# Fitting a helical minibinder to FlgC

How can a small protein grip a surface where greasy side chains lie right beside charged ones? Covering hydrocarbon is favorable, but covering a charge costs it its water. That is the problem posed by this helical face of the flagellar basal-body rod protein FlgC from Methylophilaceae. All structures and binding effects here are computer predictions, not laboratory measurements.

Target sequence: MDFSYVSAISLAGMDVERARLDVAAINLANVHTTRAAYGGPFKPLKAFGVSTQKFSPAYSAIERSMMSVPDVRIQQSTVLPRFVQEPGHPDANEKGYVAYPGIDTVAEMVNMMTAVRSYEANVVAMNAAKAMAMKALEIGGV

Starting binder, 63 residues with two helices: SKIDEILENIKTAIAEFVKFAKKLMDKMKDNPGDRDKLMEEFLKGLKKLMKKLKKAEEELAAQ

In silico complex, binder last:
Amino acid sequence: MDFSYVSAISLAGMDVERARLDVAAINLANVHTTRAAYGGPFKPLKAFGVSTQKFSPAYSAIERSMMSVPDVRIQQSTVLPRFVQEPGHPDANEKGYVAYPGIDTVAEMVNMMTAVRSYEANVVAMNAAKAMAMKALEIGGV
Amino acid sequence: SKIDEILENIKTAIAEFVKFAKKLMDKMKDNPGDRDKLMEEFLKGLKKLMKKLKKAEEELAAQ
């Protein structure tokens, strides 16, 4: 295991967490969007962490687990809209209710802060991988 | 090394953003009438952070 492999895993993790930040930002920017381009209220996005194999399945189970790379899948969430009675609103239905995105702004900000902390964890992992690689060079050079 | 500089710049940018974000979240609790305005400031700060992080990641990938 060398620094290039471990740093690639950490860098992929950093990219995943930045995608989570982007999802949170998009959701927060659309918290009041009652009429999205596709019609109806903005449907909040959700980021799912996934793991992808980069090599052939002919490798051993240990080798395959070491080859797994963090990735992300972004999908519309299943969260239902919130209905608020606003009969004068242009997007009000026949009963006078407006459908708003089912976004909890506090929860989205917490999710964003969690993603920032997870991004930091990948930075720490990269620092640790570099330190291990440097120590391996010292042992080999003696 | 160059990697050490990039990683330190990331840590600094994150620390600055976290302090900024916490102050805005506290203001939102104390000033409910200003939440939409403060949310816009929060999103601007987040976008600035994400640009810095993306650039730093590109620089790391080039190492």

Each mutant is built from and compared with the baseline, the best design so far. Changes are always in the binder, and the residues they touch belong to the target.

## Around the target's Tyr119 and Met109

What follows from threonine in place of Ser1, which grazes Lys130, together with phenylalanine in place of Ile14, which rests on Tyr119 and Glu120? The modelled interface deteriorates sharply, and no reliable bound arrangement emerges. The ring may fit poorly where isoleucine sat, but the two changes cannot be separated.

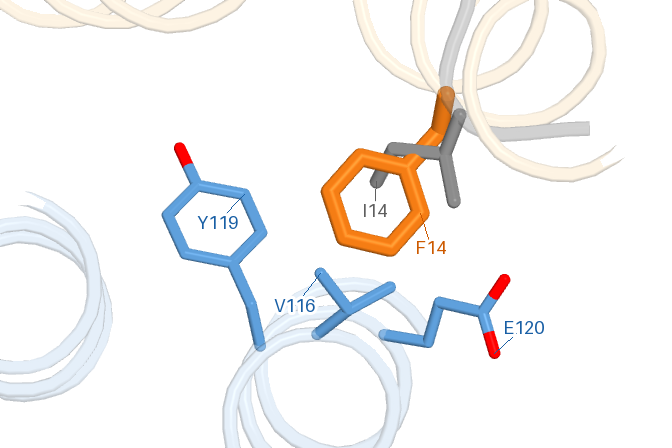
Phenylalanine in place of Ile14 near target Val116, Tyr119 and Glu120, with the old side chain gray, the new one orange and target residues blue. Here and below, any dashes link polar atoms that lie close in one sampled model; the text counts only contacts that most of the models share.

Binder Glu57 lies against Leu11, Met14, Arg18 and Tyr119, forming a salt bridge with Arg18 and a hydrogen bond with Tyr119, close to the like-charged Asp15. What happens with aspartate in place of Glu57, plus alanine in place of Leu49, which has no steady partner? The pair is expected to reduce affinity greatly. The binder's placement becomes uncertain. A shorter acid might not reach both polar partners, though the alanine could also contribute.

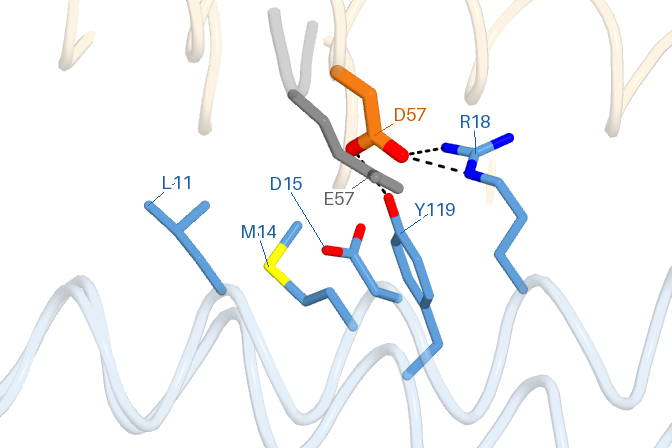
Aspartate in place of Glu57, with target Leu11, Met14, Asp15, Arg18 and Tyr119.

What about valine in place of Glu57 alone, amid the same neighbors? Again the modelled interface deteriorates severely, with no trustworthy docking. Valine can form neither the salt bridge nor the hydrogen bond, which probably outweighs any relief from repulsion by Asp15.

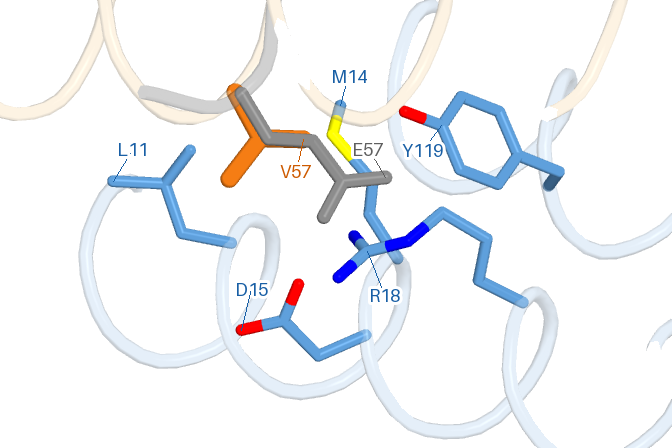
Valine in place of Glu57, with target Leu11, Met14, Asp15, Arg18 and Tyr119.

How does the binder fare with leucine in place of Glu57, beside Arg18 and Tyr119, and isoleucine in place of Met25, which touches Met109? A large drop in affinity is expected, and the model settles on no convincing complex. Losing the carboxylate could be enough, so little can be concluded about position 25.

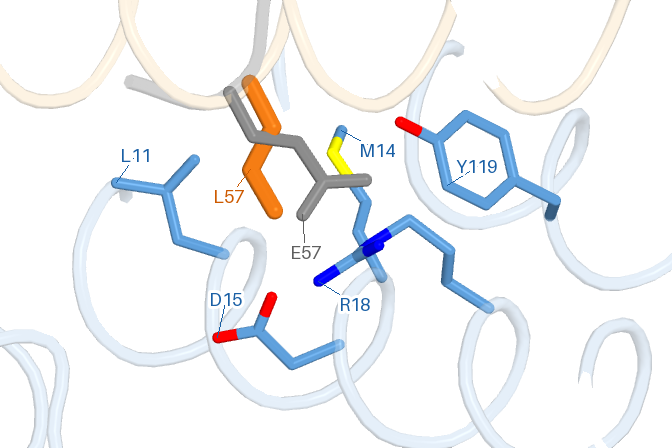
Leucine in place of Glu57, with target Leu11, Met14, Asp15, Arg18 and Tyr119.

## The second binder helix, opposite target Arg18 to Leu28

Met50 leans on Leu21 and Asp22. What does isoleucine in place of Met50 do? The modelled interface improves, and this mutant becomes the baseline. Ile50 keeps both partners and adds Arg18, although binder Asp36 loses its hydrogen bond to His32. A branched, less flexible side chain plausibly fits against the hydrocarbon stem of the arginine with less loss of freedom.

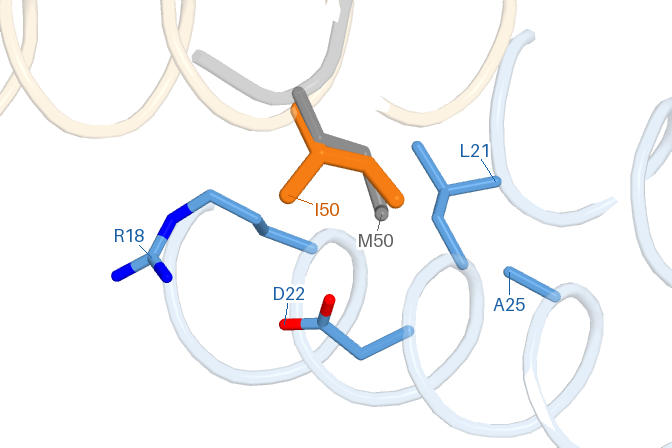
Isoleucine in place of Met50, with target Arg18, Leu21, Asp22 and Ala25.

What is the effect of tryptophan in place of Met39, which sits against Leu28 and Met109? The change is expected to reduce affinity substantially. Trp39 touches the same two residues, while binder Met28 loses contact with Met109. The bulky indole seems to displace a neighbor without finding a new partner.

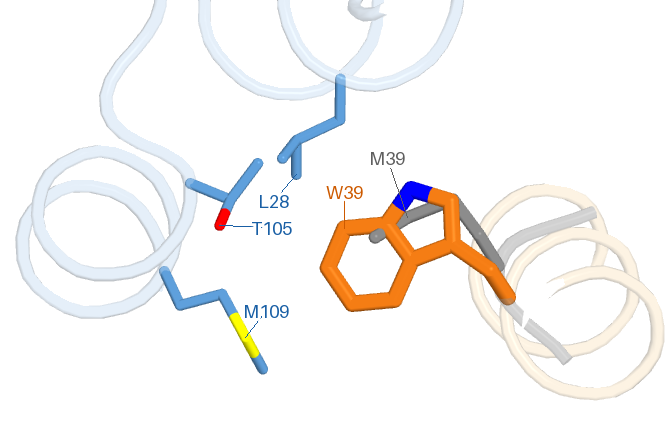
Tryptophan in place of Met39, with target Leu28, Thr105 and Met109.

Lys54 lies alongside Arg18, both positively charged. What comes of aspartate in place of Lys54? The modelled interface deteriorates markedly. Asp54 does form a salt bridge with Arg18, and binder Ala21 and Met39 pick up Met113 and Thr105. However, binder Ile50 leaves Arg18 and Leu21, and binder Phe17 leaves Met112. An exposed ion pair may be poor payment for that packing.

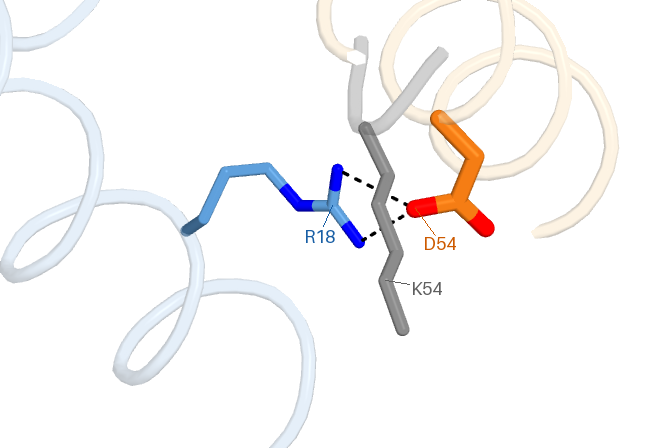
Aspartate in place of Lys54, with target Arg18.

Phe42 covers Met109 and Met112, and Leu53 touches Tyr119. How do tyrosine in place of Phe42 and isoleucine in place of Leu53 perform together? They are expected to reduce affinity by a wide margin. Tyr42 adds a hydrogen bond to the backbone of Met109, and Ile53 adds Arg18, but binder Phe17, Ile50 and Glu57 each lose a partner. Burying a hydroxyl among methionines could be costly, as could a branched residue at position 53; neither is tested alone.

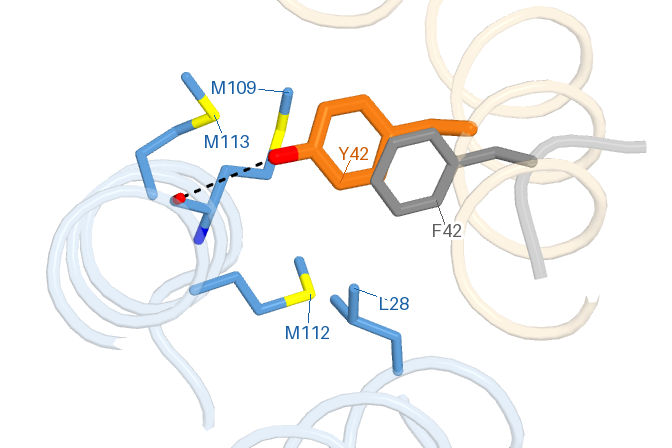
Tyrosine in place of Phe42, with target Leu28, Met109, Met112 and Met113.

Near the binder's end, Ala61 only brushes Leu11. What happens with arginine in place of Ala61? The modelled interface improves, so Arg61 joins Ile50 in the baseline. It makes only glancing contact with Leu11 and Asp15, and binder Glu57 slips off Leu11. The contacts explain little, though a positive charge might ease the repulsion between Asp15 and binder Glu57.

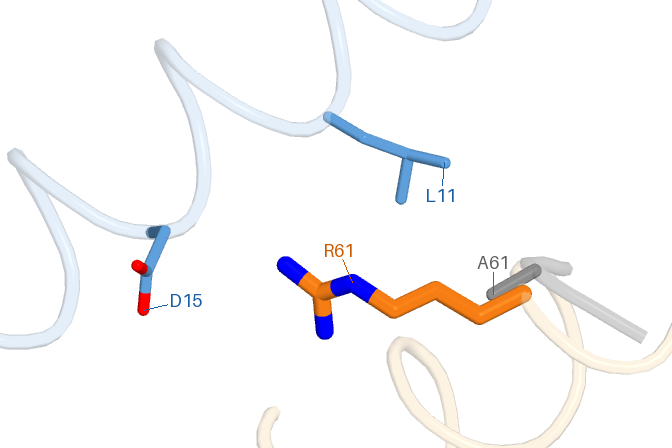
Arginine in place of Ala61, with target Leu11 and Asp15.

## The target's Arg18 and Leu28 patches

In this baseline, binder Glu57 touches Met14 and still bonds to Arg18 and Tyr119. What does methionine in place of Glu57 bring? The change is expected to reduce affinity. Met57 lies against Met14, Asp15 and Tyr119 but lets go of Arg18. Its flexible chain may fill the space tolerably while leaving the polar partners unsatisfied.

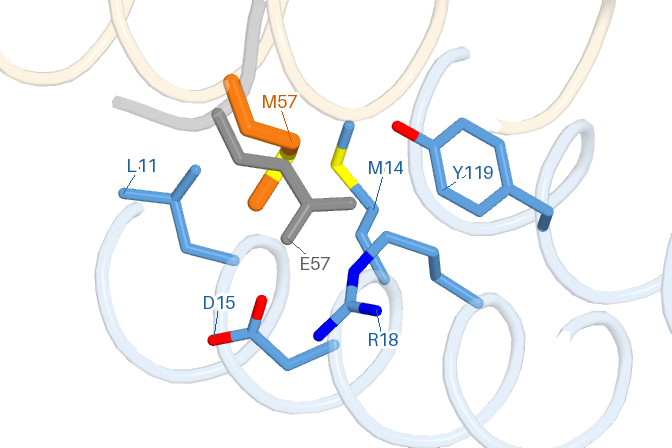
Methionine in place of Glu57, with target Leu11, Met14, Asp15, Arg18 and Tyr119.

How does valine in place of Met39 affect the patch where that methionine meets Leu28 and Met109? The modelled interface holds about level, and the baseline keeps methionine. Val39 retains only Met109, but binder Phe42 takes up Leu28 and binder Asp36 settles against His32. Neighbors can apparently compensate for a smaller residue here more easily than they make room for tryptophan.

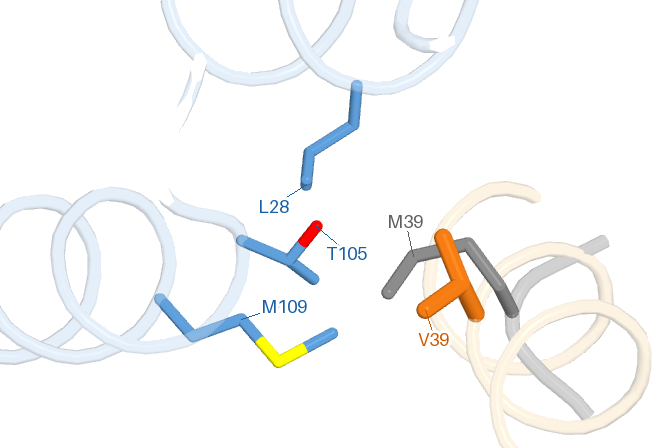
Valine in place of Met39, with target Leu28, Thr105 and Met109.

What does leucine in place of Glu57, the partner of Arg18 and Tyr119, do as a single change? The modelled interface deteriorates steeply. Leu57 touches Leu11, Met14, Asp15, Arg18 and Tyr119, and binder Ile10, Leu53 and Leu60 gain contacts too. Yet the salt bridge and side-chain hydrogen bond are gone. Covering charged groups without pairing them probably costs more than the added packing returns.

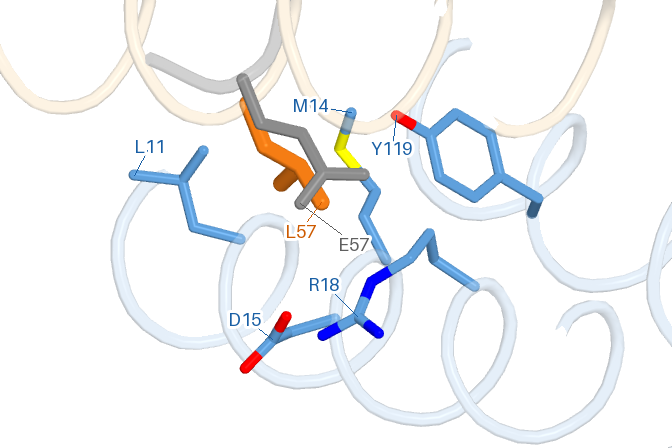
Leucine in place of Glu57, with target Leu11, Met14, Asp15, Arg18 and Tyr119.

And aspartate in place of Glu57, this time alone, at the same junction of Met14, Arg18 and Tyr119? Predicted affinity falls a long way. Asp57 keeps the salt bridge to Arg18 and stays near Asp15, but no longer reaches Met14 or Tyr119. Taken together, the variants suggest that this position needs both glutamate's charge and its length.

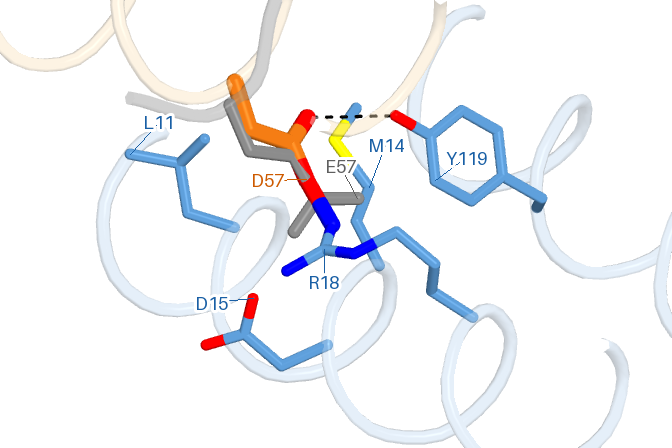
Aspartate in place of Glu57, with target Leu11, Met14, Asp15, Arg18 and Tyr119.

Binder Ile3 touches the target's Phe3 and Lys130, while Leu43 nestles against Ala25, Leu28 and Ala29. What results from histidine in place of Ile3 with phenylalanine in place of Leu43? This mutant is expected to reduce affinity greatly. His3 trades Lys130 for Met126, and Phe43 loses Leu28. A flat ring may suit the shallow alanine surface poorly, but the histidine could share responsibility.

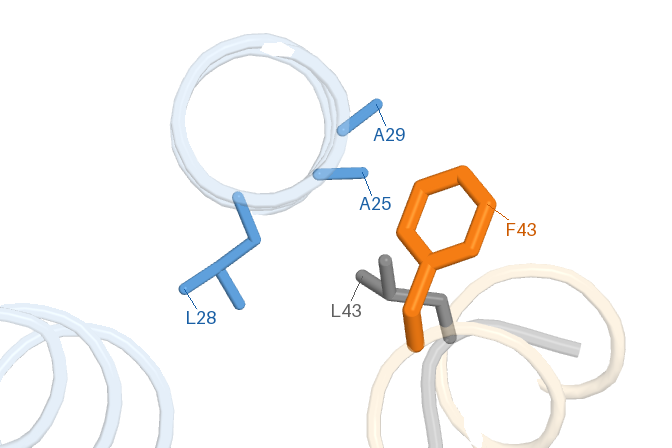
Phenylalanine in place of Leu43, with target Ala25, Leu28 and Ala29.

How does tryptophan in place of Leu43, by itself, sit on Ala25, Leu28 and Ala29? The modelled interface deteriorates heavily. Trp43 keeps all three partners and adds a hydrogen bond to the backbone of Ala25, so lost packing is not an evident cause. With both aromatic mutants in view, excess bulk at a close approach between helices is a reasonable guess.

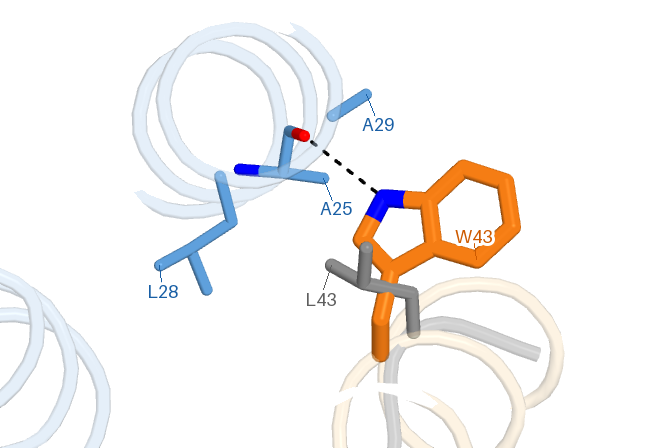
Tryptophan in place of Leu43, with target Ala25, Leu28 and Ala29.

## The middle of the site, around target Leu21 and Val116

Leu49 only skims Val116, and Leu53 rests on Tyr119. What follows from phenylalanine in place of Leu49 and glutamate in place of Leu53? The pair is expected to enhance affinity, and both changes enter the baseline. Phe49 spans Leu21 and Val116, while Glu53 lies against Arg18 and Tyr119 and has a backbone hydrogen bond with the latter. The ring may fill spare hydrophobic space, and the acid may suit the nearby arginine, but neither can be credited separately.

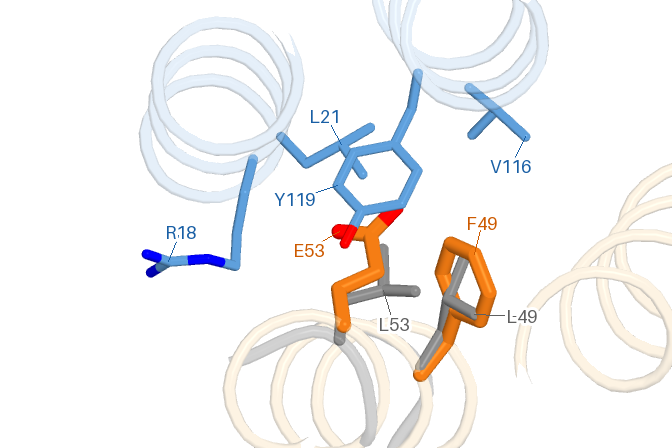
Glutamate in place of Leu53 and phenylalanine in place of Leu49, with target Arg18, Leu21, Val116 and Tyr119.

Met25 touches Met109, and Leu46 sits between Ala25 and Met112. What happens with tyrosine in place of Met25 and tyrosine in place of Leu46? A large loss of affinity is predicted. Tyr25 adds Val106, and Tyr46 adds Leu21 and hydrogen bonds to Asp22. Meanwhile binder Phe49 loses both Leu21 and Val116, and binder Phe17 loses Met112. Crowding in the center is plausible, though either tyrosine could be at fault.

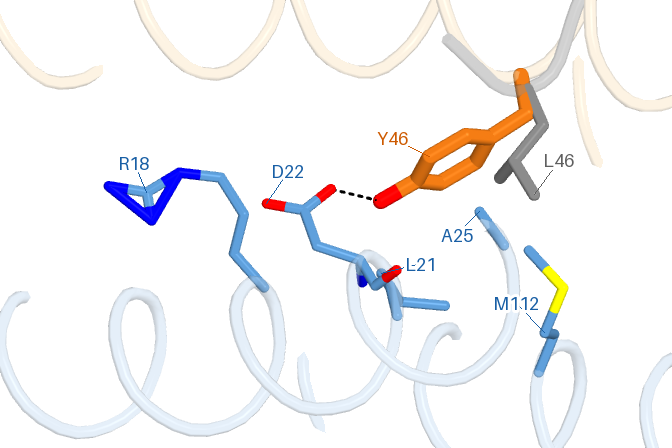
Tyrosine in place of Leu46, with target Arg18, Leu21, Asp22, Ala25 and Met112.

What is the effect of valine in place of Ile14, one carbon fewer against Tyr119 and Glu120? The modelled interface deteriorates sharply. Val14 keeps both partners, but binder Phe49 loses Val116, binder Glu53 loses Arg18, and binder Asp36 loses its hydrogen bond to His32. Isoleucine may act as a closely sized spacer between the helices, which would also fit the earlier phenylalanine mutant.

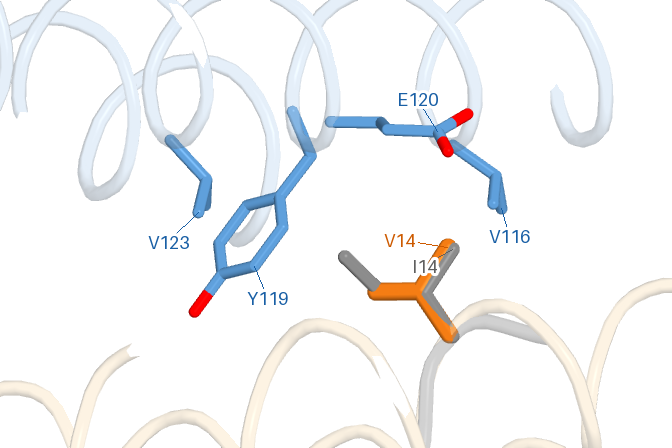
Valine in place of Ile14, with target Val116, Tyr119, Glu120 and Val123.

## What FlgC asks of a binder

The best design carries Phe49, Ile50, Glu53 and Arg61. Its modelled interface is confidently placed and greatly improved over the start.

Final sequence: SKIDEILENIKTAIAEFVKFAKKLMDKMKDNPGDRDKLMEEFLKGLKKFIKKEKKAEEELRAQ

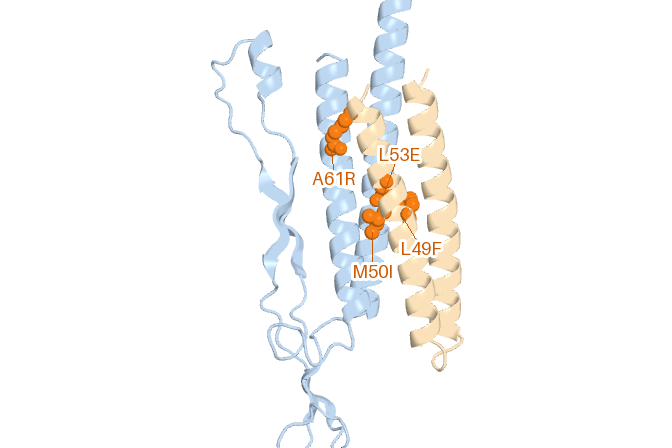
The final complex, with the target pale blue, the binder pale orange and side chains that differ from the start as orange spheres.

The predictions favor a fitted hydrophobic core beside a precise polar anchor. That anchor is binder Glu57, charged and long enough to engage both Arg18 and Tyr119 on the target. Glu53 and Arg61 flank it, with Lys54 left in place.

In the core, they favor isoleucine at binder positions 14 and 50 and leucine at 43. Phe49, tested only alongside Glu53, bridges the target's Leu21 and Val116. Binder Phe42 and Leu46 cover the target's Met112, and position 39 accepts methionine or valine against the target's Met109.

The predictions disfavor shortening or neutralizing binder Glu57, trimming Ile14, and placing tryptophan at 39 or 43 or aspartate at 54. Above all, they caution against adding a hydrogen bond or salt bridge at the expense of the surrounding packing.